Substitutions in a minibinder against a DUF2190 domain-containing protein

The binder covers a surface of strands and adjoining loops, where leucines and valines lie beside exposed backbone and a few polar side chains. This surface belongs to the target, a DUF2190 domain-containing protein from a Candidatus Pacearchaeota archaeon. All structures and outcomes here are computed predictions, untested by experiment.

Target sequence: MPTIIYPPGGGGGGGSTASAVILSLTAGETIAVGDVVRLQLTAEGTAGRVLKAQANTPTDGNVVGVATTTAAADGDPVSVQVGGLPAIQFGASLAATSNGVPVYLDPTTSGRATLTAPNAVGQVVVHLGYLVGATGATPTPTVLWTLERIADL

Starting binder, 89 residues: MSEEELRELAREVAERAKEKGFNTVEVEFEEDGTVYISFYNEDGEFIAEFALSDKEELEEFVELVAEAESIEELIRMHMRQLLRAMRRL

Here is the predicted structure of the unmutated complex.
Amino acid sequence: MPTIIYPPGGGGGGGSTASAVILSLTAGETIAVGDVVRLQLTAEGTAGRVLKAQANTPTDGNVVGVATTTAAADGDPVSVQVGGLPAIQFGASLAATSNGVPVYLDPTTSGRATLTAPNAVGQVVVHLGYLVGATGATPTPTVLWTLERIADL
Amino acid sequence: MSEEELRELAREVAERAKEKGFNTVEVEFEEDGTVYISFYNEDGEFIAEFALSDKEELEEFVELVAEAESIEELIRMHMRQLLRAMRRL
């Protein structure tokens, strides 16, 4: 395939909202705002697309970031936040008294975070960051994103 | 940085991507100095777009393209580079 280089304004990329902490990627499945995502591997299909992450296996736990836009299907664009204060899906609202505690990738439900560190053989412990924006009113509080894979269990 | 310097670095990204077997690369320059680099797979489908705000980021990105063995590795390497940069601020 020939490589095409454009002067400013000539390319097809989005980029008007792109920033150092937001990547413009492509979804490999349905993704909702706040889902924690990982990269699809070549063996899984179209390499470089994003799928919901989950701490149930080492592969599913290889987090890249948090979706900030919706993707309805495989092949749809999705914006992924890789730093700062993403709003992350917990599946339940969290009390403000929980602010400041560690946040982990959930091993049970794909795309979610949890306050309970995974503890079963075969799971992975992925520290996503620290809870900041819990109010008791939203299942998607902000988290100070520090991302670190602590252990494979 | 000069437009000529940016164009030469962007050309190098495209050349290194081709050598690594990455399919299509598009480069877009904005008046504020931002460079957008988009990668497509062998089927012509969009995979990722990278926004590089200055010459230093673009130079680093050229090295990442040379080091990566796949587009998913390139995305992960860039994500980690961004995360490290944020922690230093």
């Amino acid at each position: 395939m020939p490589t095409i280089i454009y002067p400013p304004g000539g390319g097809g990329g989005g980029g008007s909202t792109a920033s150092a902490v937001i990547l413009s990627l492509t979804a490999g499945e349905t993704i909702a705002v706040g889902d924690v995502v990982r990269l699809q591997l070549t063996a899984e299909g179209t390499a470089g697309r994003v799928l919901k992450a989950q701490a149930n296996t080492p592969t599913d736990g290889n987090v890249v970031g948090v979706a900030t836009t919706t993707a309805a299907a495989d092949g749809d664009p999705v914006s992924v936040q890789v730093g700062g204060l993403p709003a992350i899906q917990f599946g339940a609202s969290l009390a403000a008294t929980s602010n400041g505690v560690p946040v982990y990738l959930d091993p049970t439900t794909s795309g979610r975070a949890t306050l309970t560190a995974p503890n079963a053989v075969g799971q992975v412990v992925v520290h996503l960051g620290y809870l900041v924006g819990a109010t008791g009113a939203t299942p998607t509080p902000t988290v100070l994103w520090t991302l670190e894979r602590i252990a494979d269990l | 940085m000069s437009e000529e310097e940016l164009r030469e670095l962007a050309r190098e990204v495209a050349e290194r991507a081709k050598e690594k077997g990455f399919n299509t690369v598009e480069v877009e320059f904005e008046e504020d100095g931002t460079v957008y680099i988009s990668f497509y797979n062998e089927d012509g489908e969009f995979i990722a777009e990278f926004a590089l705000s200055d010459k230093e980021e673009l130079e680093e990105f050229v090295e990442l393209v040379a080091e990566a063995e796949s587009i998913e590795e390139l995305i992960r390497m860039h994500m980690r580079q961004l995360l490290r940069a944020m922690r230093r601020l």

In the starting model, the binder's third strand pairs with the target strand at Ser24 and Thr26. Its third helix lies across target residues including Val21, Leu25, Leu39 and Val82, while its first helix and first strand meet the target's N-terminal tail.

1. If Val27Ala/Ala51Gln is introduced into the starting design, the predicted verdict for binding is improvement. On the binder's first strand, Ala27 keeps valine's contact with target Ile5 and adds a backbone hydrogen bond to Tyr6. On its third strand, Gln51 loses alanine's marginal contact with target Ala18. Binder Arg76 and Met79 also leave target Leu39 and Val64, respectively. The new backbone pairing may help, but neither substitution is tested alone. Both are carried forward as the running best.

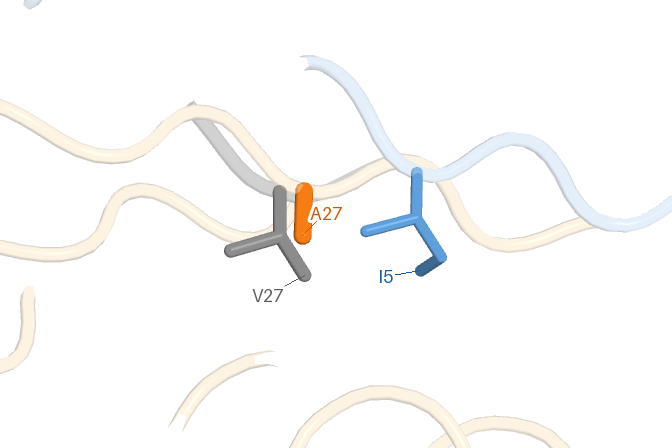
Val27Ala beside target Ile5, with the old side chain in gray, the new one in orange and the target in blue. These views use one predicted model apiece and draw its polar contacts as dashes; the text goes by what most predictions agree on, which may be fewer bonds.

2. With Glu45Lys/Leu83Tyr, the binder is predicted to bind the target far less readily. In the running best, loop residue Glu45 forms a salt bridge with target Arg49, and Leu83 in the third helix rests on target Val21. The variant cannot be placed reliably. Charge repulsion and crowding by the larger tyrosine are both plausible causes, and the pair is dropped.

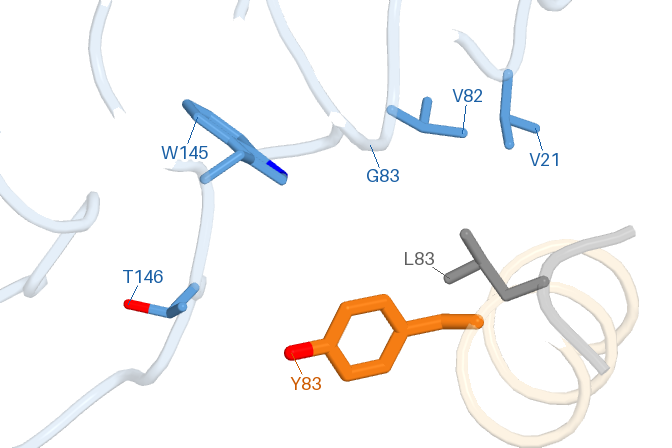
Leu83Tyr laid onto the earlier design's pose, near target Val21, Val82 and Trp145.

3. For this binder, Phe46Trp is predicted to be about binding-neutral. Phe46, in the loop before the third strand, lies against target Ser24 and Leu25 and hydrogen bonds through its backbone to Thr26. Tryptophan preserves all of this and also leans on Thr26. The site seems to accept a larger aromatic ring without rewarding it, so Phe46 stays.

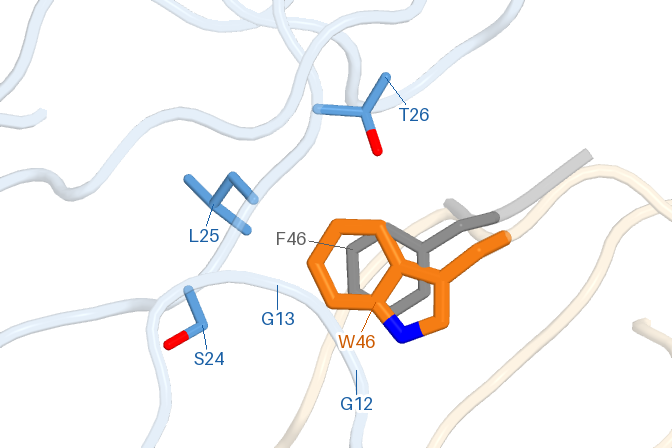
Phe46Trp with target Ser24, Leu25 and Thr26, along with Gly12 and Gly13.

4. If the binder undergoes Glu72Trp, its complex with the target is expected to form far less readily. Glu72, in the third helix, fits against target Leu39 and Leu41, presumably through the nonpolar stem of its side chain. With tryptophan, no dependable binding arrangement emerges. A rigid indole may be too bulky here despite the hydrophobic neighbours, and Glu72 is retained.

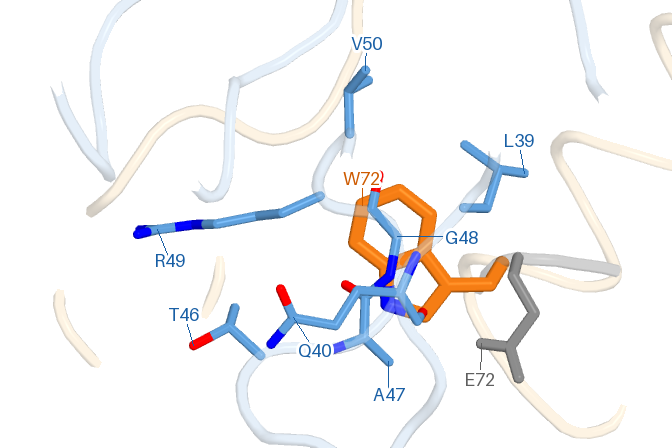
Glu72Trp overlaid on the earlier design's pose, among target Leu39, Gln40, Ala47 and Gly48.

5. As a variant of the running best, Thr24Phe/Phe46Asn is a far weaker predicted binder. Binder Thr24, on the first strand, hydrogen bonds to the backbone of target Pro2, which a phenylalanine side chain cannot do. Asparagine at 46 removes the ring that covers target Ser24 and Leu25. Either loss could matter, but the variant's position on the target is uncertain. Neither substitution is kept.

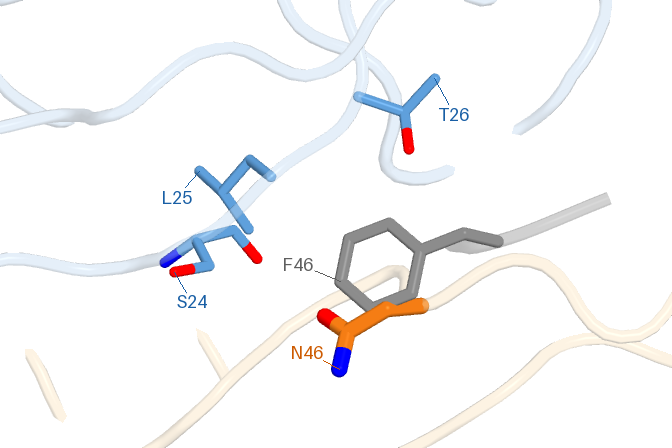
Phe46Asn beside target Ser24, Leu25 and Thr26.

6. Introducing Met79Val brings a large improvement in predicted binding. This third-helix position touches target Val82 both before and after, so the contacts alone do not explain the gain. One inference is that compact valine fits the hydrophobic patch with less flexibility to give up than methionine. Val79 joins the running best.

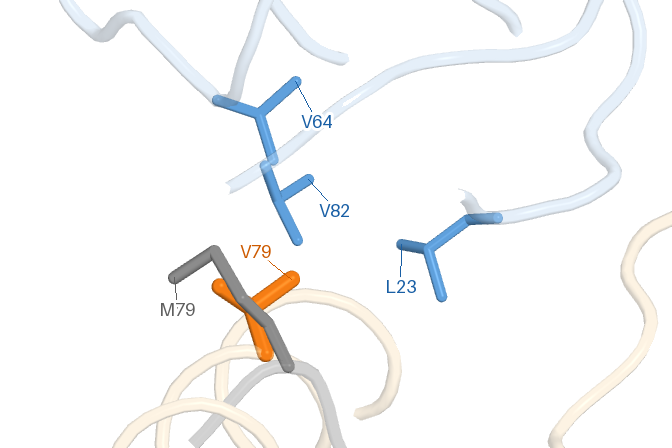
Met79Val with target Leu23, Val64 and Val82.

7. Carrying Arg7Asn, the binder is expected to bind the target much as before. Arg7, in the first helix, only grazes target Tyr6, and asparagine has no lasting target contact. A hydrogen bond from binder Arg76 to target Asn62 also disappears without evident cost. Position 7 appears peripheral, and the running best is unchanged.

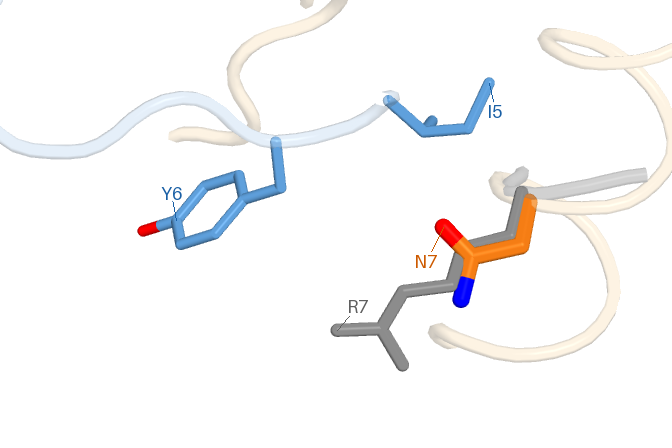
Arg7Asn near target Ile5 and Tyr6.

8. For this binder, Glu30Gln/Phe46Tyr hinders predicted binding. On the first strand, Gln30 loses glutamate's contact with target Gly11. Tyr46 keeps the phenylalanine contacts and adds a hydrogen bond to the backbone of target Ser24. Elsewhere, binder Glu28 gains a hydrogen bond to the target's Gly11 backbone, while binder Arg76 loses its bond to Asn62. These mixed changes do not single out a cause, and the pair is set aside.

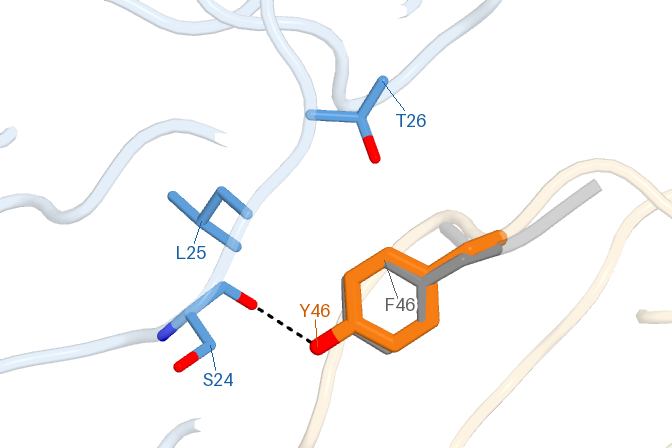
Phe46Tyr against target Ser24, Leu25 and Thr26.

9. If the binder takes on Glu28Tyr/Glu30His, the complex is predicted to form about as readily. Both positions lie on its first strand. Tyr28 exchanges glutamate's faint contact with target Gly10 to Gly12 for packing against Tyr6, while His30 leaves target Gly11 and just brushes Pro8. Binder Gln51 gains a hydrogen bond to the backbone of target Ile22. Gains and losses may cancel, and neither substitution is adopted.

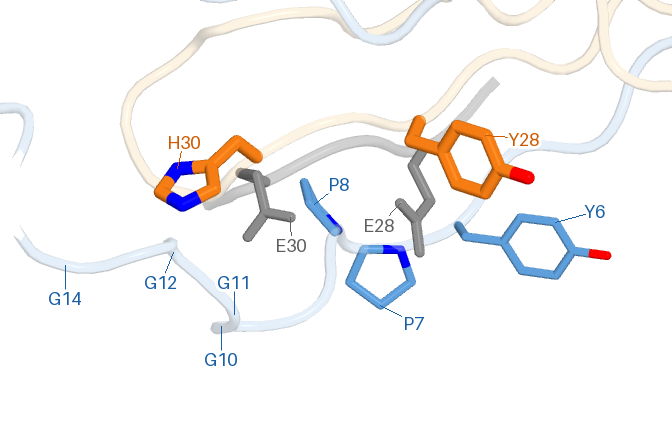
Glu28Tyr/Glu30His with target Tyr6, Pro7, Pro8 and nearby glycines.

10. Relative to the running best, Val79Asn is modelled as a far weaker binder. Binder Val79 sits against target Val82, whereas the asparagine variant finds no reliable placement. The two side chains are similar in size, which points to polarity: an amide would probably lose its water here without finding hydrogen-bond partners. Val79 stays.

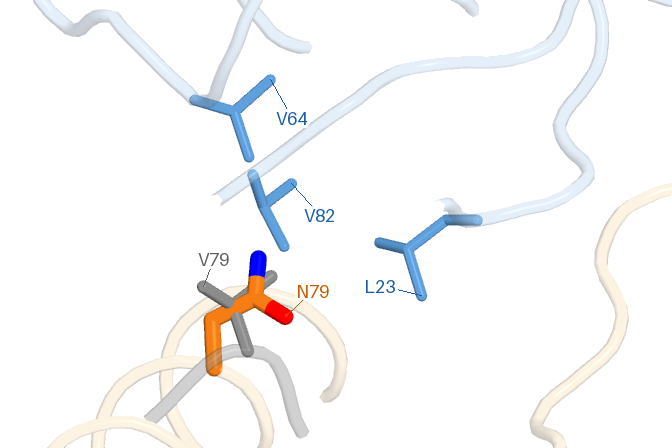
Val79Asn laid onto the earlier design's pose, with target Leu23, Val64 and Val82.

11. If Tyr36Arg/Ile47Arg is introduced, the computed verdict for binding is severe impairment. Tyr36, on the binder's second strand, lies along target Gly12 to Gly14 and hydrogen bonds to the Gly14 backbone; arginine only skims Gly11 and Gly12. The binder shifts, with the backbone of third-strand residue 47 bonding to target Ser24 instead of Thr26, and binder Glu49 pairing with target Ile22. Binder Phe46 loses Leu25 and Thr26, and the Glu45 salt bridge breaks. The slipped strand register may explain the decline, and the pair is dropped.

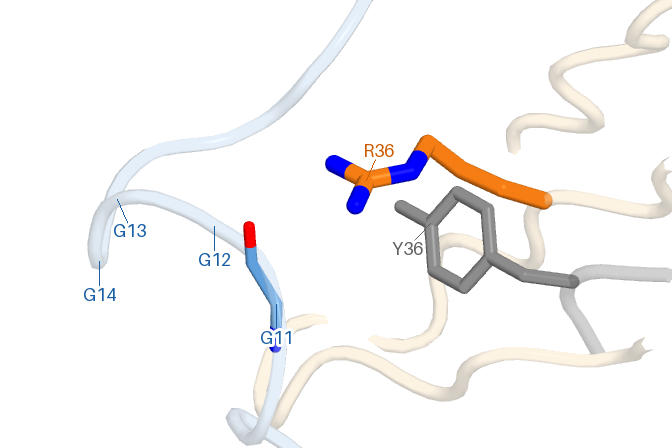
Tyr36Arg beside target Gly11 through Gly14.

12. With Asn23Gly, the binder is predicted to bind the target more readily. Asn23, in a binder loop, hardly reaches target Pro2, and glycine makes no persistent contact, so the interface offers no clear explanation. Glycine may ease a backbone turn leading into the first strand. It is carried forward.

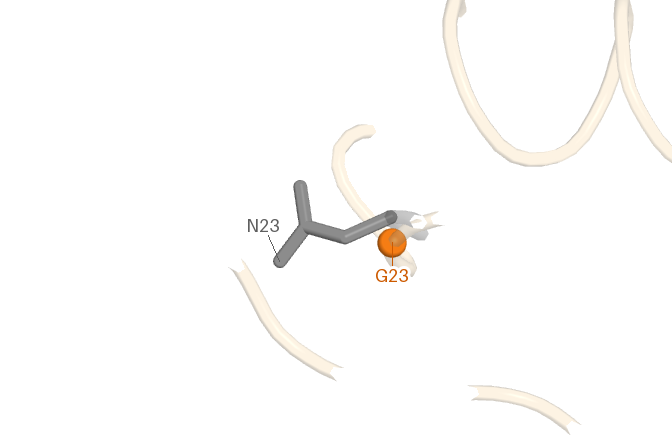
Asn23Gly, with no target residue close enough to be drawn.

13. For this binder, Glu72Asp/Arg88Leu greatly hinders predicted binding. Both lie in the third helix. Glu72 now contacts target Leu39, Leu41 and Ala47, and the shorter aspartate keeps the leucines but loses Ala47. Binder position 88 has no stable target contact in either form. Reduced reach at 72 is a plausible cause, though a cost from leucine at 88 cannot be excluded. Both are rejected.

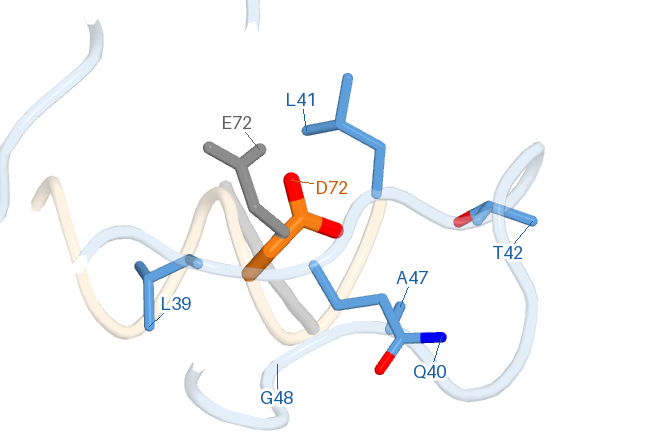
Glu72Asp among target Leu39, Leu41, Thr42 and Ala47.

14. If the binder undergoes Ser53Pro/Leu64Ile, its complex is expected to form about as readily. Neither position 53, in a binder loop, nor 64, in the second helix, engages the target before or after. The binder settles differently and its Ile71 picks up target Ala47, with no net benefit. The running best stands.

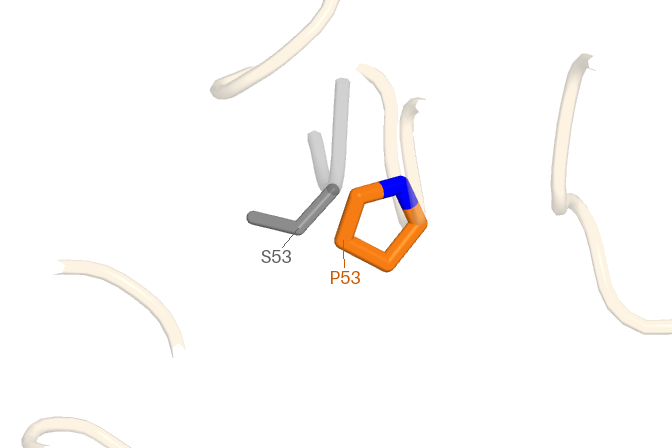
Ser53Pro, with no target residue near enough to appear.

15. As a variant of the running best, Arg76Asn is a much weaker binder in the prediction. From the third helix, Arg76 rests on target Asn62 and hydrogen bonds to the backbone of Asn62 and Val63. Asparagine merely grazes target Leu39. The binder moves, its Glu72 gaining hydrogen bonds to target Thr42 and its Arg11 losing target Ile4. Since design 7 tolerates losing a bond to Asn62, arginine's overall reach and packing probably matter more than that bond alone. Arg76 is retained.

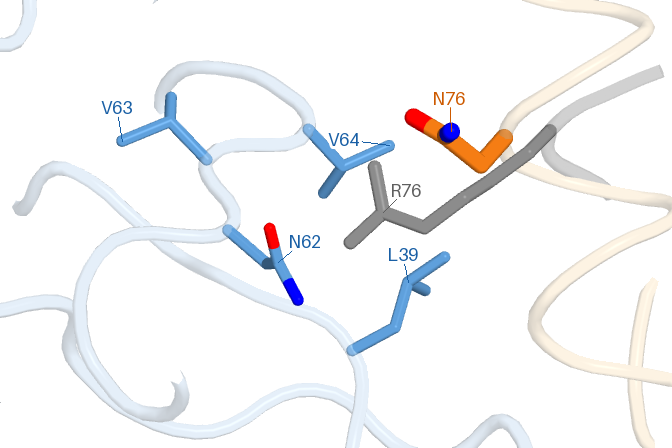
Arg76Asn with target Leu39, Asn62, Val63 and Val64.

16. Introducing Ala48Met/Arg76Asn gives a large impairment of predicted binding. On the binder's third strand, Ala48 scarcely meets target Ser24 and Leu25, while methionine presses against Leu23 and Leu25. Asn76 again lacks arginine's hydrogen bonds. In the shifted complex the third helix gains contacts, but binder Ile47 and Glu49 lose their backbone bonds to the target strand, and Phe46 leaves target Leu25. The added packing evidently does not make up for replacing Arg76, and the pair is dropped.

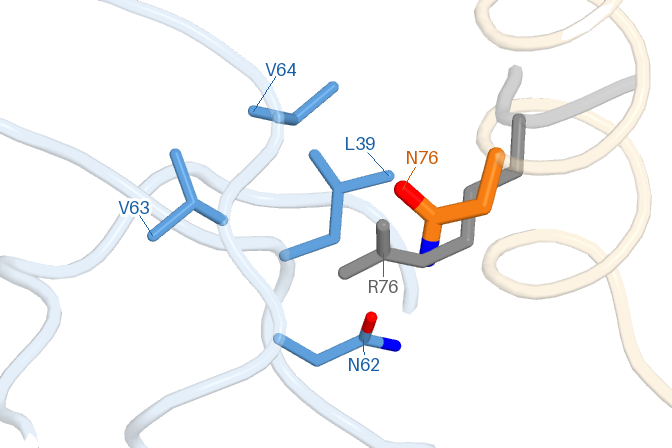
Arg76Asn in the paired design, near target Leu39, Asn62, Val63 and Val64.

17. Carrying Asn41Asp/Glu57Met, the binder is expected to bind the target more readily. Neither its loop position 41 nor its second-helix position 57 holds a target contact before or after. Binder Arg11 loses target Ile4, and binder Glu45 loses its salt bridge with target Arg49. The contacts do not account for the gain, which may arise within the binder's own fold. Both substitutions enter the running best.

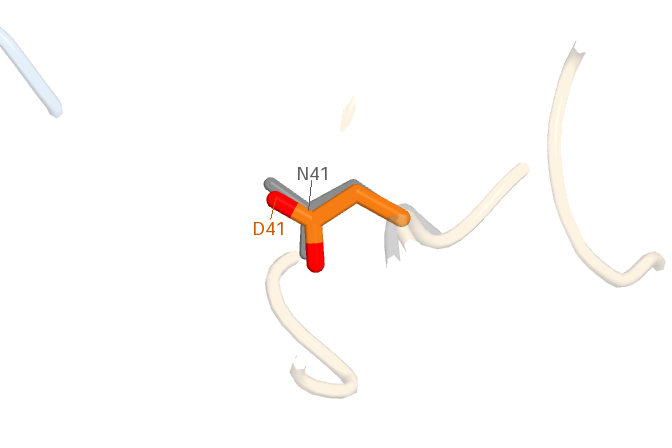
Asn41Asp, with no target residue within drawing distance.

18. For this binder, Phe46Asp/Glu49Ala is predicted to hinder binding severely. Asp46 keeps the backbone hydrogen bond to target Thr26 but loses the ring's packing against Ser24 and Leu25. Ala49, on the third strand, preserves backbone pairing with target Ser24. The binder shifts and its Glu72 loses target Ala47. Loss of the aromatic ring is a likely cause, consistent with design 5, although neither design isolates it. The pair is not kept.

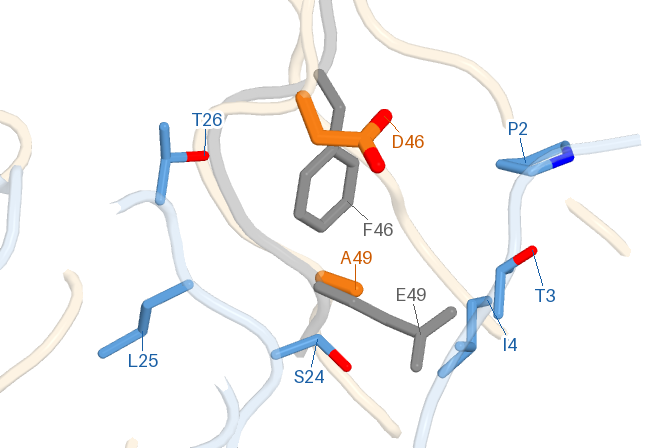
Phe46Asp/Glu49Ala with target Ser24, Leu25 and Thr26, along with Pro2, Thr3 and Ile4.

The best design overall is design 17, which carries Asn23Gly/Val27Ala/Asn41Asp/Ala51Gln/Glu57Met/Met79Val. It is predicted to bind far better than the starting design, and its interface is modelled with confidence.

Final binder: MSEEELRELAREVAERAKEKGFGTVEAEFEEDGTVYISFYDEDGEFIAEFQLSDKEMLEEFVELVAEAESIEELIRMHVRQLLRAMRRL

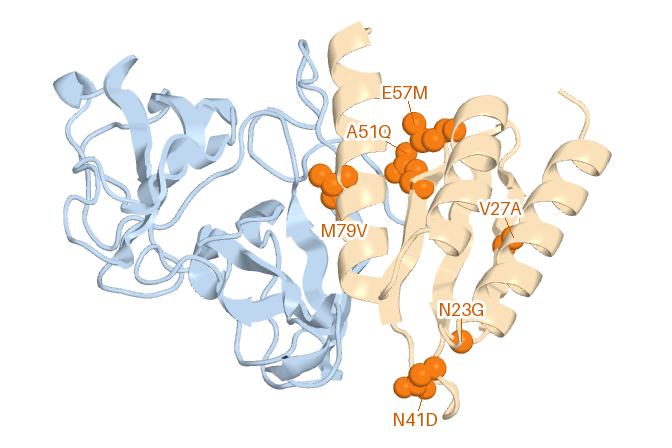
The whole final complex, with the target in pale blue, the binder in pale orange and the side chains that differ from the start as orange spheres.

The predictions favor a binder that pairs a strand with the target and lays a helix over the neighbouring hydrophobic surface. The backbones of binder Phe46, Ile47 and Glu49 hold target Ser24 and Thr26. Position 46 appears to want an aromatic ring over target Ser24 and Leu25: phenylalanine and tryptophan serve about equally, while tyrosine appears only in a pair that fares worse. Contacts with the target's tail and the salt bridge to its Arg49 are absent from the final interface, and some gains come from positions with little or no target contact.

Along the binder's third helix, the predictions favor a compact hydrophobic residue at 79, with valine against target Val82 giving the clearest single gain. Position 76 suits a long hydrogen-bond donor, arginine, that reaches the target backbone at Asn62 and Val63. Position 72 does best with glutamate against target Leu39, Leu41 and Ala47. Binder Ile75 covers target Leu25, Leu39 and Gly48, and binder Leu82 and Met86 cover target Val21, though these positions are never varied. The predictions argue against asparagine at binder 76 or 79 and tryptophan at 72. Less directly, from paired substitutions, they also disfavor shortening 72, placing a small polar or acidic residue at 46, and disturbing the strand register.